# Fitting a minibinder to a SnoaL-like surface

The binder covers a patch of helices, strands and loops on a SnoaL-like domain-containing protein from Burkholderia, where small nonpolar side chains lie among charged ones. Every structure and every effect on binding described here is a model's prediction, not a measurement.

Target sequence: MNCRDIAQAFFDRYRQHDIEGMLALFAPDATIDYVPIAATGAAAVQGAAIWTALTDAFPDLSNEIDAIHADGAGRHATVEVTIRGTQAQDFLGIRHRGKSFSLRHAFVFEFDADARITRLTAYWDNVKLFEDLGKTTLG

Starting binder, 93 residues: PEEFLELLEKLYEKIQKEEEDEKEAKARFFRKLASSKKFRKIFPIEELEEMYEFLMSNATFEEFLEFMEEELKDKSEEDIKELVEVLKELLKR

Predicted structure:
């Protein structure tokens, strides 16, 4: 599989809430960096924690890829993706009120020569997320 | 507690039959554990980080089991029973 296919598979498996399957796409020493929540570390530890927390808080969590930008060398891909969910548990200090979010993300993938993910970096707008979920104060 | 450690070893041996590379086998092993909500409920993220660092080091799997034996000392009997059930489920698949 090429890097575009692996990036697609990551979001396909995420849509199925298959966290073990998502992790299987990563190299053993792979890292993640979820910039908006300052979560950085081993994919098997931090990634598993983040994706479990999200699929727990949003049992209908789903995504729709808007664009994939893969390089010709097979070392990088950037995915623009819209992620949606309806809150069923408290999440990031936001008391659940049954509200839904719809939020564009950018995911930057780095790959090794065997097309395994070595690093994944995620970006999104926290203000939009909190507004969608009904957080009325920040402090 | 000895049953949990025995089941950990069985899971790793099962994975080793499919994956000859030790580093890859250890990564696959840990991913199964880390993907379990119940497992992650019992082991805080800081303990999971130490666990993975130890597992991915030059330590043998036997040394990892000794590490895990120490980690179990502060877990309740209820938690250990739940861990056993998690491992049984992972092995059944």
């Amino acid at each position: 599989m090429n890097c575009r296919d692996i990036a697609q598979a990551f979001f396909d498996r995420y849509r199925q809430h298959d966290i073990e399957g998502m992790l299987a796409l990563f190299a053993p020493d792979a890292t993640i960096d979820y910039v908006p929540i300052a979560a950085t570390g081993a994919a098997a530890v931090q990634g598993a924690a983040i994706w479990t927390a999200l699929t727990d808080a949003f049992p209908d969590l789903s995504n729709e890829i808007d664009a994939i930008h893969a390089d010709g060398a097979g070392r990088h891909a950037t995915v623009e993706v819209t992620i949606r969910g309806t809150q069923a548990q408290d999440f990031l200090g936001i008391r659940h009120r049954g509200k839904s979010f719809s939020l564009r993300h950018a995911f930057v993938f780095e790959f090794d020569a065997d097309a395994r993910i070595t690093r994944l970096t995620a970006y999104w707008d926290n203000v939009k997320l909190f507004e969608d979920l009904g957080k009325t104060t920040l402090g | 507690p000895e049953e949990f450690l025995e089941l950990l070893e069985k899971l790793y041996e099962k994975i080793q039959k499919e994956e000859e590379d030790e580093k890859e086998a250890k990564a696959r092993f840990f991913r199964k554990l880390a993907s379990s909500k119940k497992f992650r409920k019992i082991f805080p993220i800081e303990e999971l980080e130490e666990m993975y660092e130890f597992l991915m080091s030059n330590a043998t799997f036997e040394e990892f089991l000794e590490f895990m034996e120490e980690e179990l000392k502060d877990k309740s009997e209820e938690d250990i029973k739940e861990l056993v059930e998690v491992l049984k489920e992972l092995l059944k698949r």

Each candidate makes swaps in the binder and is compared with the baseline, the best design so far.

## Helix 4 and the edges of the site

What do E49V and Y52F do to helix 4? The candidate scores level with the starting design, which remains the baseline. Binder V49 gives up the glutamate's hydrogen bond to target Q46. Binder F52 loses the tyrosine's bond to the target P28 backbone but still lies against A42, A44 and V45, suggesting that the hydroxyl is dispensable.

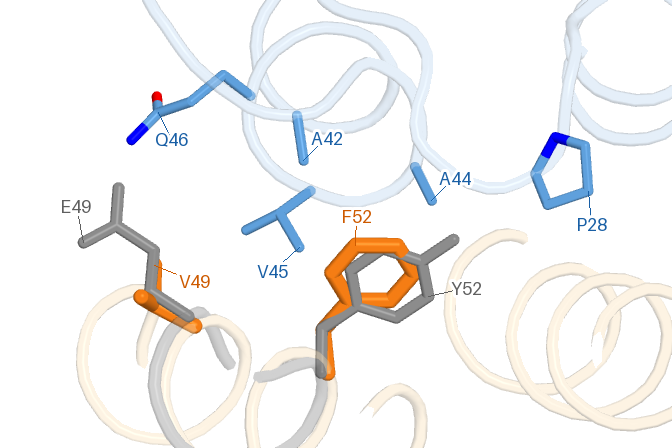
Y52F and E49V near target P28, A42 and V45, with old side chains gray, new ones orange and target residues blue. Each close-up shows one of several predicted models, with close polar atoms joined by dashes; the text follows the consensus of the predictions, so the two can differ.

How do K23N and E24D fare on helix 2? They come out behind in the prediction. Binder D24 keeps the salt bridge to target R116, but the bridge from position 23 to target D29 disappears. Both shorter side chains also retreat from target P28, so reach may matter here.

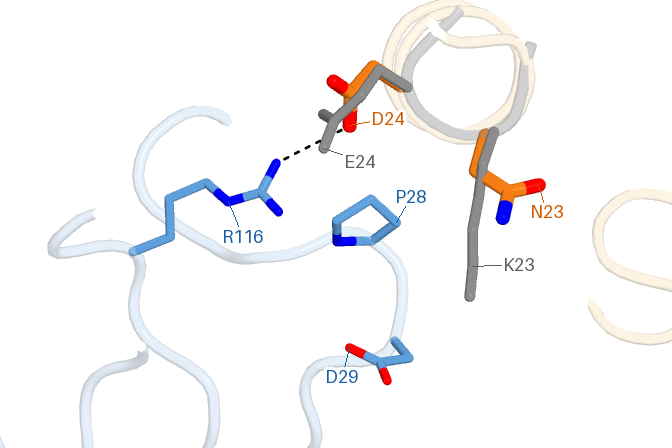
E24D and K23N with target P28, D29 and R116.

What follows from S35R and R40S? The candidate scores far below the baseline. Binder R35 trades the serine's contact with target E20 for I19 and L23, while S40 on helix 3 no longer reaches target T52. Either change could be responsible.

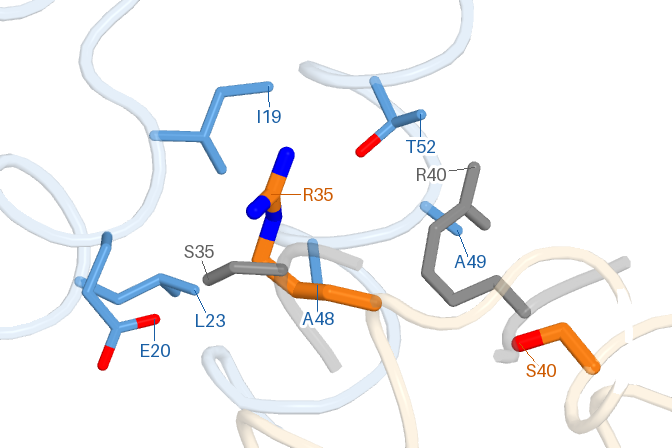
S35R and R40S with target I19, E20, L23 and T52.

## Around target A44 and V45

What about R31S with E49Q? This pair comes out ahead in the prediction and becomes the baseline. Binder S31 rests on target A44. The arginine's backbone bonds to target L23 and F26 are gone, but so is its positive charge near target R116, which may be a relief. Binder Q49 bonds to the target A42 backbone instead of Q46. Neither swap can be credited alone.

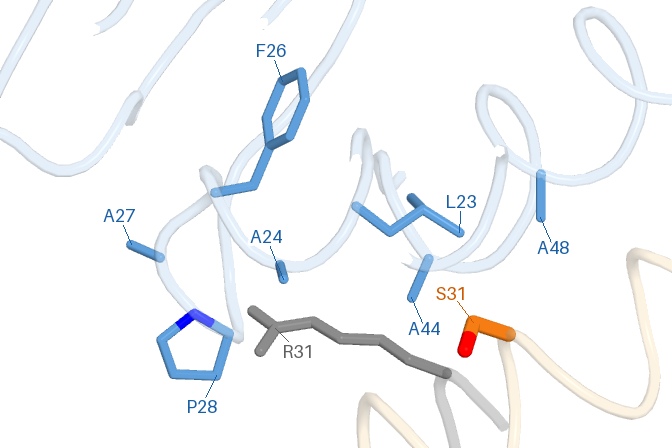
R31S with target L23, F26 and A44.

How does the site respond to S31L and Y52W? They are computed to be strongly unfavorable, and the model cannot place the binder reliably. Both enlarge side chains that sat against the target, at A44 and at A42 and V45, so crowding is plausible.

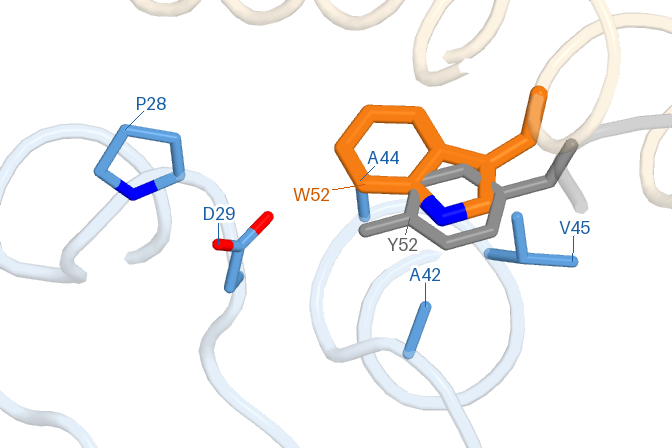
Y52W with target P28, A42, A44 and V45.

Where do S31D and A34M leave the design? It falls far behind in the prediction. Binder D31 contacts target L23 instead of A44, and M34 leaves target V45 for A44 and A48. Added charge and bulk may shift helix 2 on this nonpolar patch.

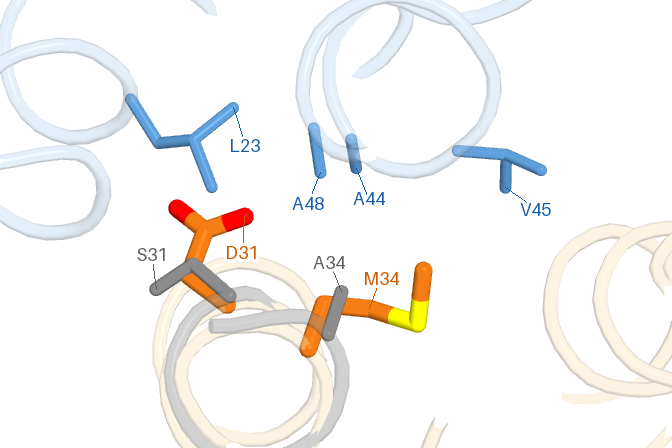
A34M and S31D with target L23, A44, V45 and A48, the old binder laid onto the new pose.

What happens with Y52S and M56Q? The candidate scores well below the baseline. Binder S52 only grazes target A42 and V45, which the ring covered, and loses the bond to P28. Binder position 56 is marginal before and after, making the missing ring the likelier cause.

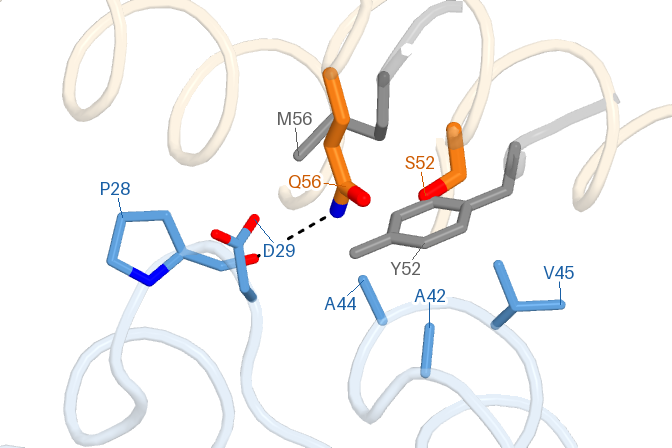
Y52S and M56Q with target P28, D29, A42 and V45.

And Y52F paired with E22V? This scores above the baseline and replaces it. Binder F52 drops the bond to target P28 and adds A44 to its packing on A42 and V45, while binder M56 settles onto P28. Position 22 has no lasting target contact in either form. Since Y52F was earlier part of a tie, the gain cannot be assigned to it alone.

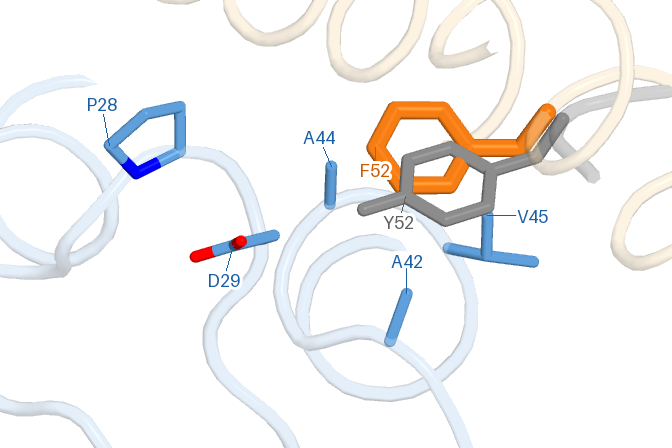
Y52F with target P28, A42, A44 and V45.

What comes of S31G and I45M? The prediction is essentially unchanged, and the baseline stays. Binder G31 only brushes target A44, where serine packed, and M45 covers target V45 and Q46 as isoleucine did. Smallness may matter more than the hydroxyl at position 31.

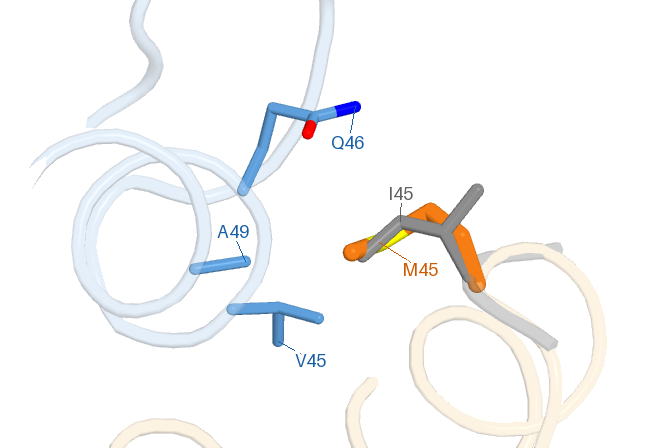
I45M with target V45, Q46 and A49.

## Along helix 2 and into helix 3

How do E24K and S35N compare? They come out far behind in the prediction. Binder K24 loses the salt bridge to target R116 and most contact with P28, and the charge reversal is a likely cost. Binder N35 gains a hydrogen bond to target T52, but binder R40 loses its own.

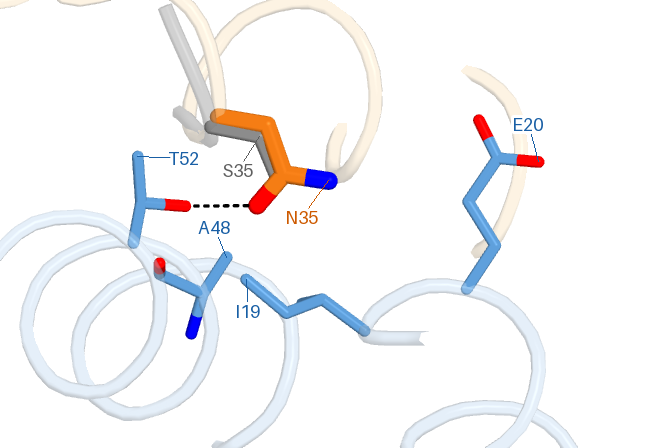
S35N with target I19, E20, A48 and T52.

What is the effect of E24L and A34E? The pair is computed to be highly unfavorable, with no dependable binding pose. Leucine cannot form a salt bridge with target R116, and glutamate puts a charge where alanine met nonpolar target V45. Either could explain the result.

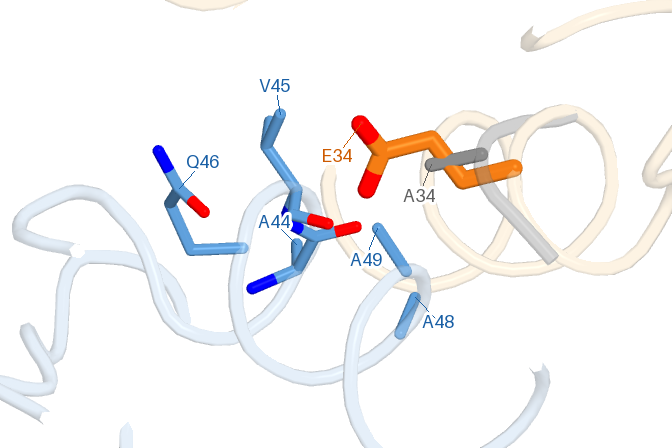
A34E with target A44, V45 and A48, the variant laid onto the earlier design's pose.

Where do S35Y and R40E land? They score far below the baseline, again without a settled pose. A rigid ring may not fit the space by target I19, A48 and T52, and glutamate may fail to replace the arginine's contacts with target A49 and T52.

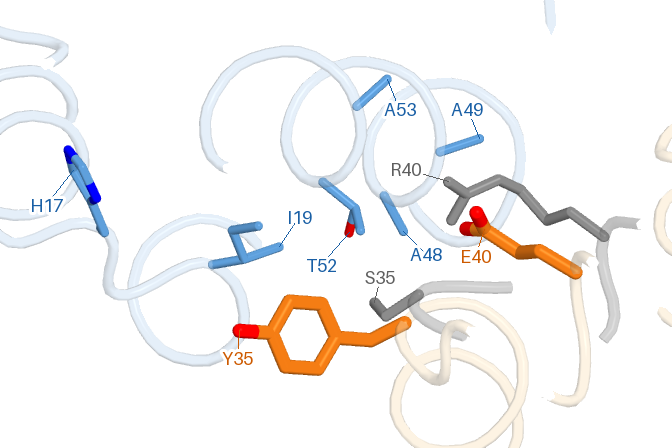
S35Y and R40E with target I19, A48, A49 and T52.

What do A27W and A34I bring? The candidate trails far behind in the prediction. Binder W27 spreads from target P28 onto L23, F26 and A44, while I34 moves from target V45 to A48. Binder E24 and R40 lose packing, suggesting that the extra bulk displaces existing contacts.

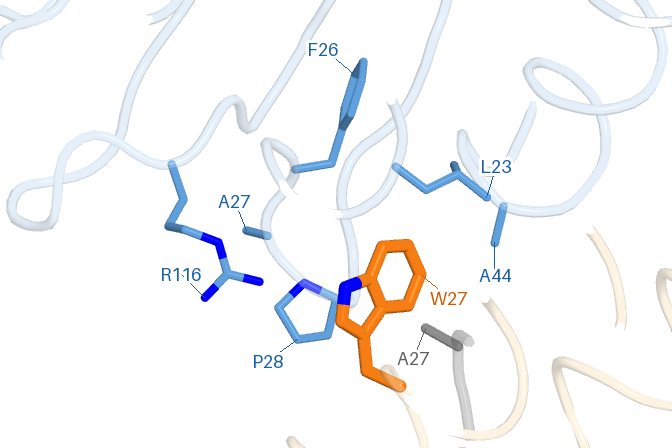
A27W with target L23, F26, P28 and A44.

What of A27E with S35G? These swaps are computed to be very unfavorable. Binder E27 bonds to the backbone of target D29 but sits near its negative charge, and packing on target P28 is lost along that edge. Binder G35, like serine, makes little contact, so position 27 is the stronger suspect.

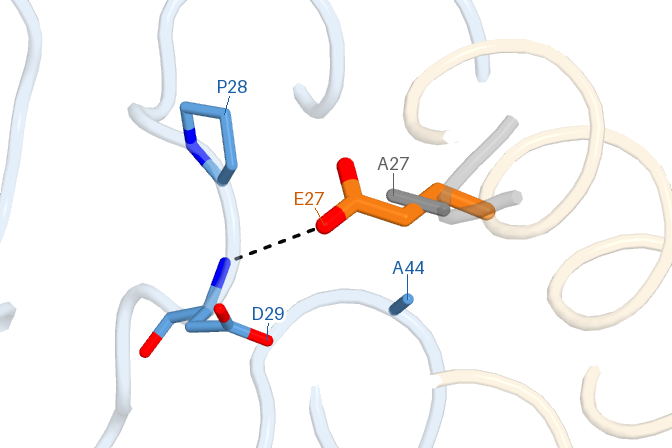
A27E with target P28, D29 and A44.

How do F30M and S35M perform? They score above the baseline and are carried forward. Binder M30 keeps the phenylalanine's contact with target V45. M35 lies against target I19, E20 and A48, a surface serine hardly reached, and binder S31 now bonds to the target A44 backbone. A flexible, uncharged chain at 35 plausibly fills that space, though its contribution is not isolated.

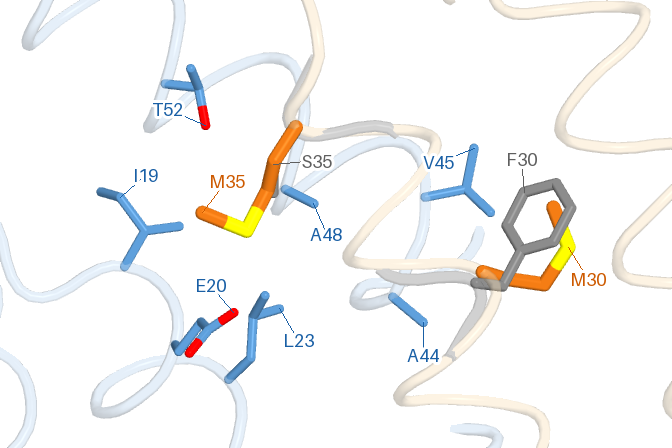
S35M and F30M with target I19, E20, V45 and A48.

What results from A27V and R40S? The candidate comes out behind in the prediction. Binder V27 still meets target P28, but S40 loses the arginine's contact with target A49. Binder E24 and M30 also lose packing, so valine's added bulk may share the blame.

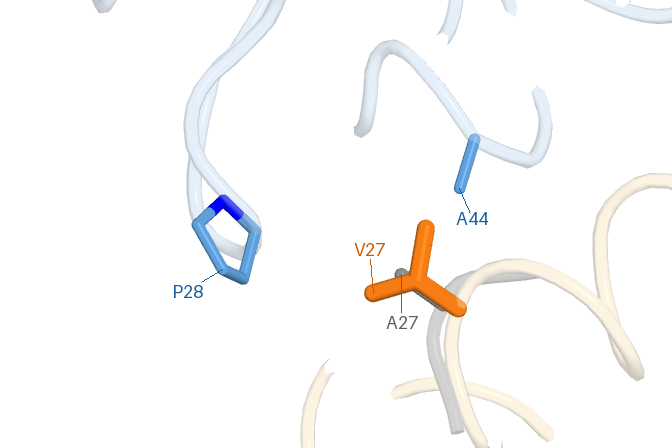
A27V with target P28 and A44.

## The periphery and target E20

What do Q16L and K88R change? The candidate scores on a par with the baseline, which stays. These positions, on binder helices 1 and 6, make no sustained target contact before or after.

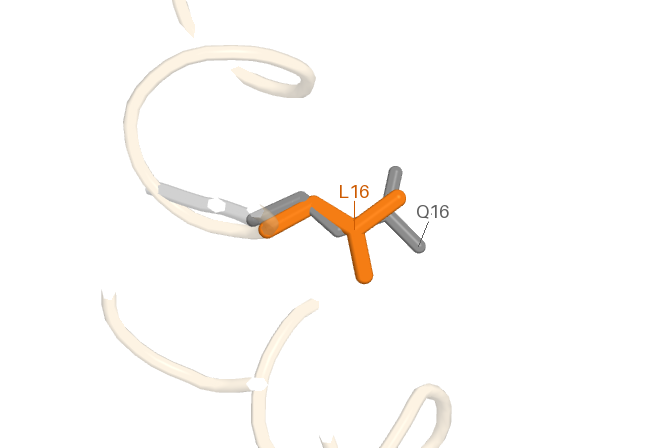
Q16L, with no target residue close enough to be drawn.

How about M35Q with I45V? The prediction is about even, so neither is kept. Binder Q35 holds on to target I19 and hydrogen-bonds to E20, perhaps offsetting lost packing on A48. The valine at binder position 45 keeps target Q46 but releases target V45.

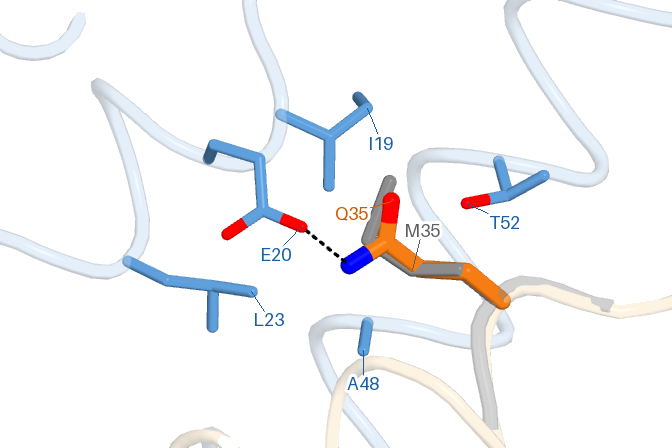
M35Q with target I19, E20 and A48.

What happens under K32E and L48K? The candidate scores far below the baseline. Binder E32 turns a salt bridge with target E20 into a meeting of like charges. Binder K48 makes more contact with target V45 than leucine did, but brings charge to a nonpolar spot. Both could be costly.

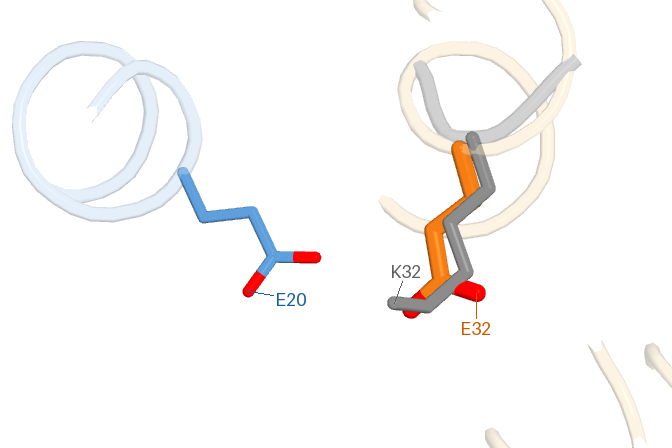
K32E with target E20.

## What this target asks of a binder

The best design carries E22V, F30M, R31S, S35M, E49Q and Y52F. It comes out far ahead of the start in the prediction, with a confidently modelled interface.

Final binder: PEEFLELLEKLYEKIQKEEEDVKEAKARFMSKLAMSKKFRKIFPIEELQEMFEFLMSNATFEEFLEFMEEELKDKSEEDIKELVEVLKELLKR

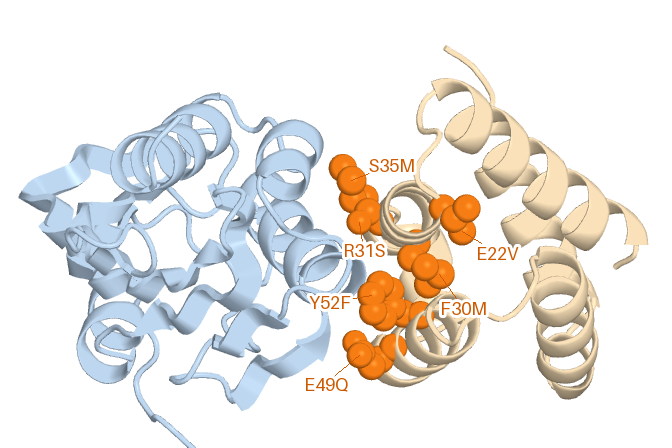
The final complex, with the target pale blue, the binder pale orange and side chains that differ from the start as orange spheres.

Because the swaps came in pairs, preferences at single positions are inferences. The predictions favor mostly nonpolar cover for target A42, A44 and V45, supplied by binder M30, I45 and a phenylalanine or tyrosine at 52, with Q49 bonding to the target backbone. They favor small residues where helix 2 lies close: alanine at binder 27 against target P28, alanine at 34 against target V45, and serine or glycine at 31. Binder 35 suits a flexible, uncharged methionine or glutamine reaching target I19 and E20.

At the edges, the predictions favor keeping binder E24 opposite target R116, binder K32 opposite target E20, and the long side chains of binder K23 and R40 on target P28 and A49. They argue against added bulk or charge at binder 27, 31 and 34, serine or tryptophan at 52, and like charges facing each other across the interface.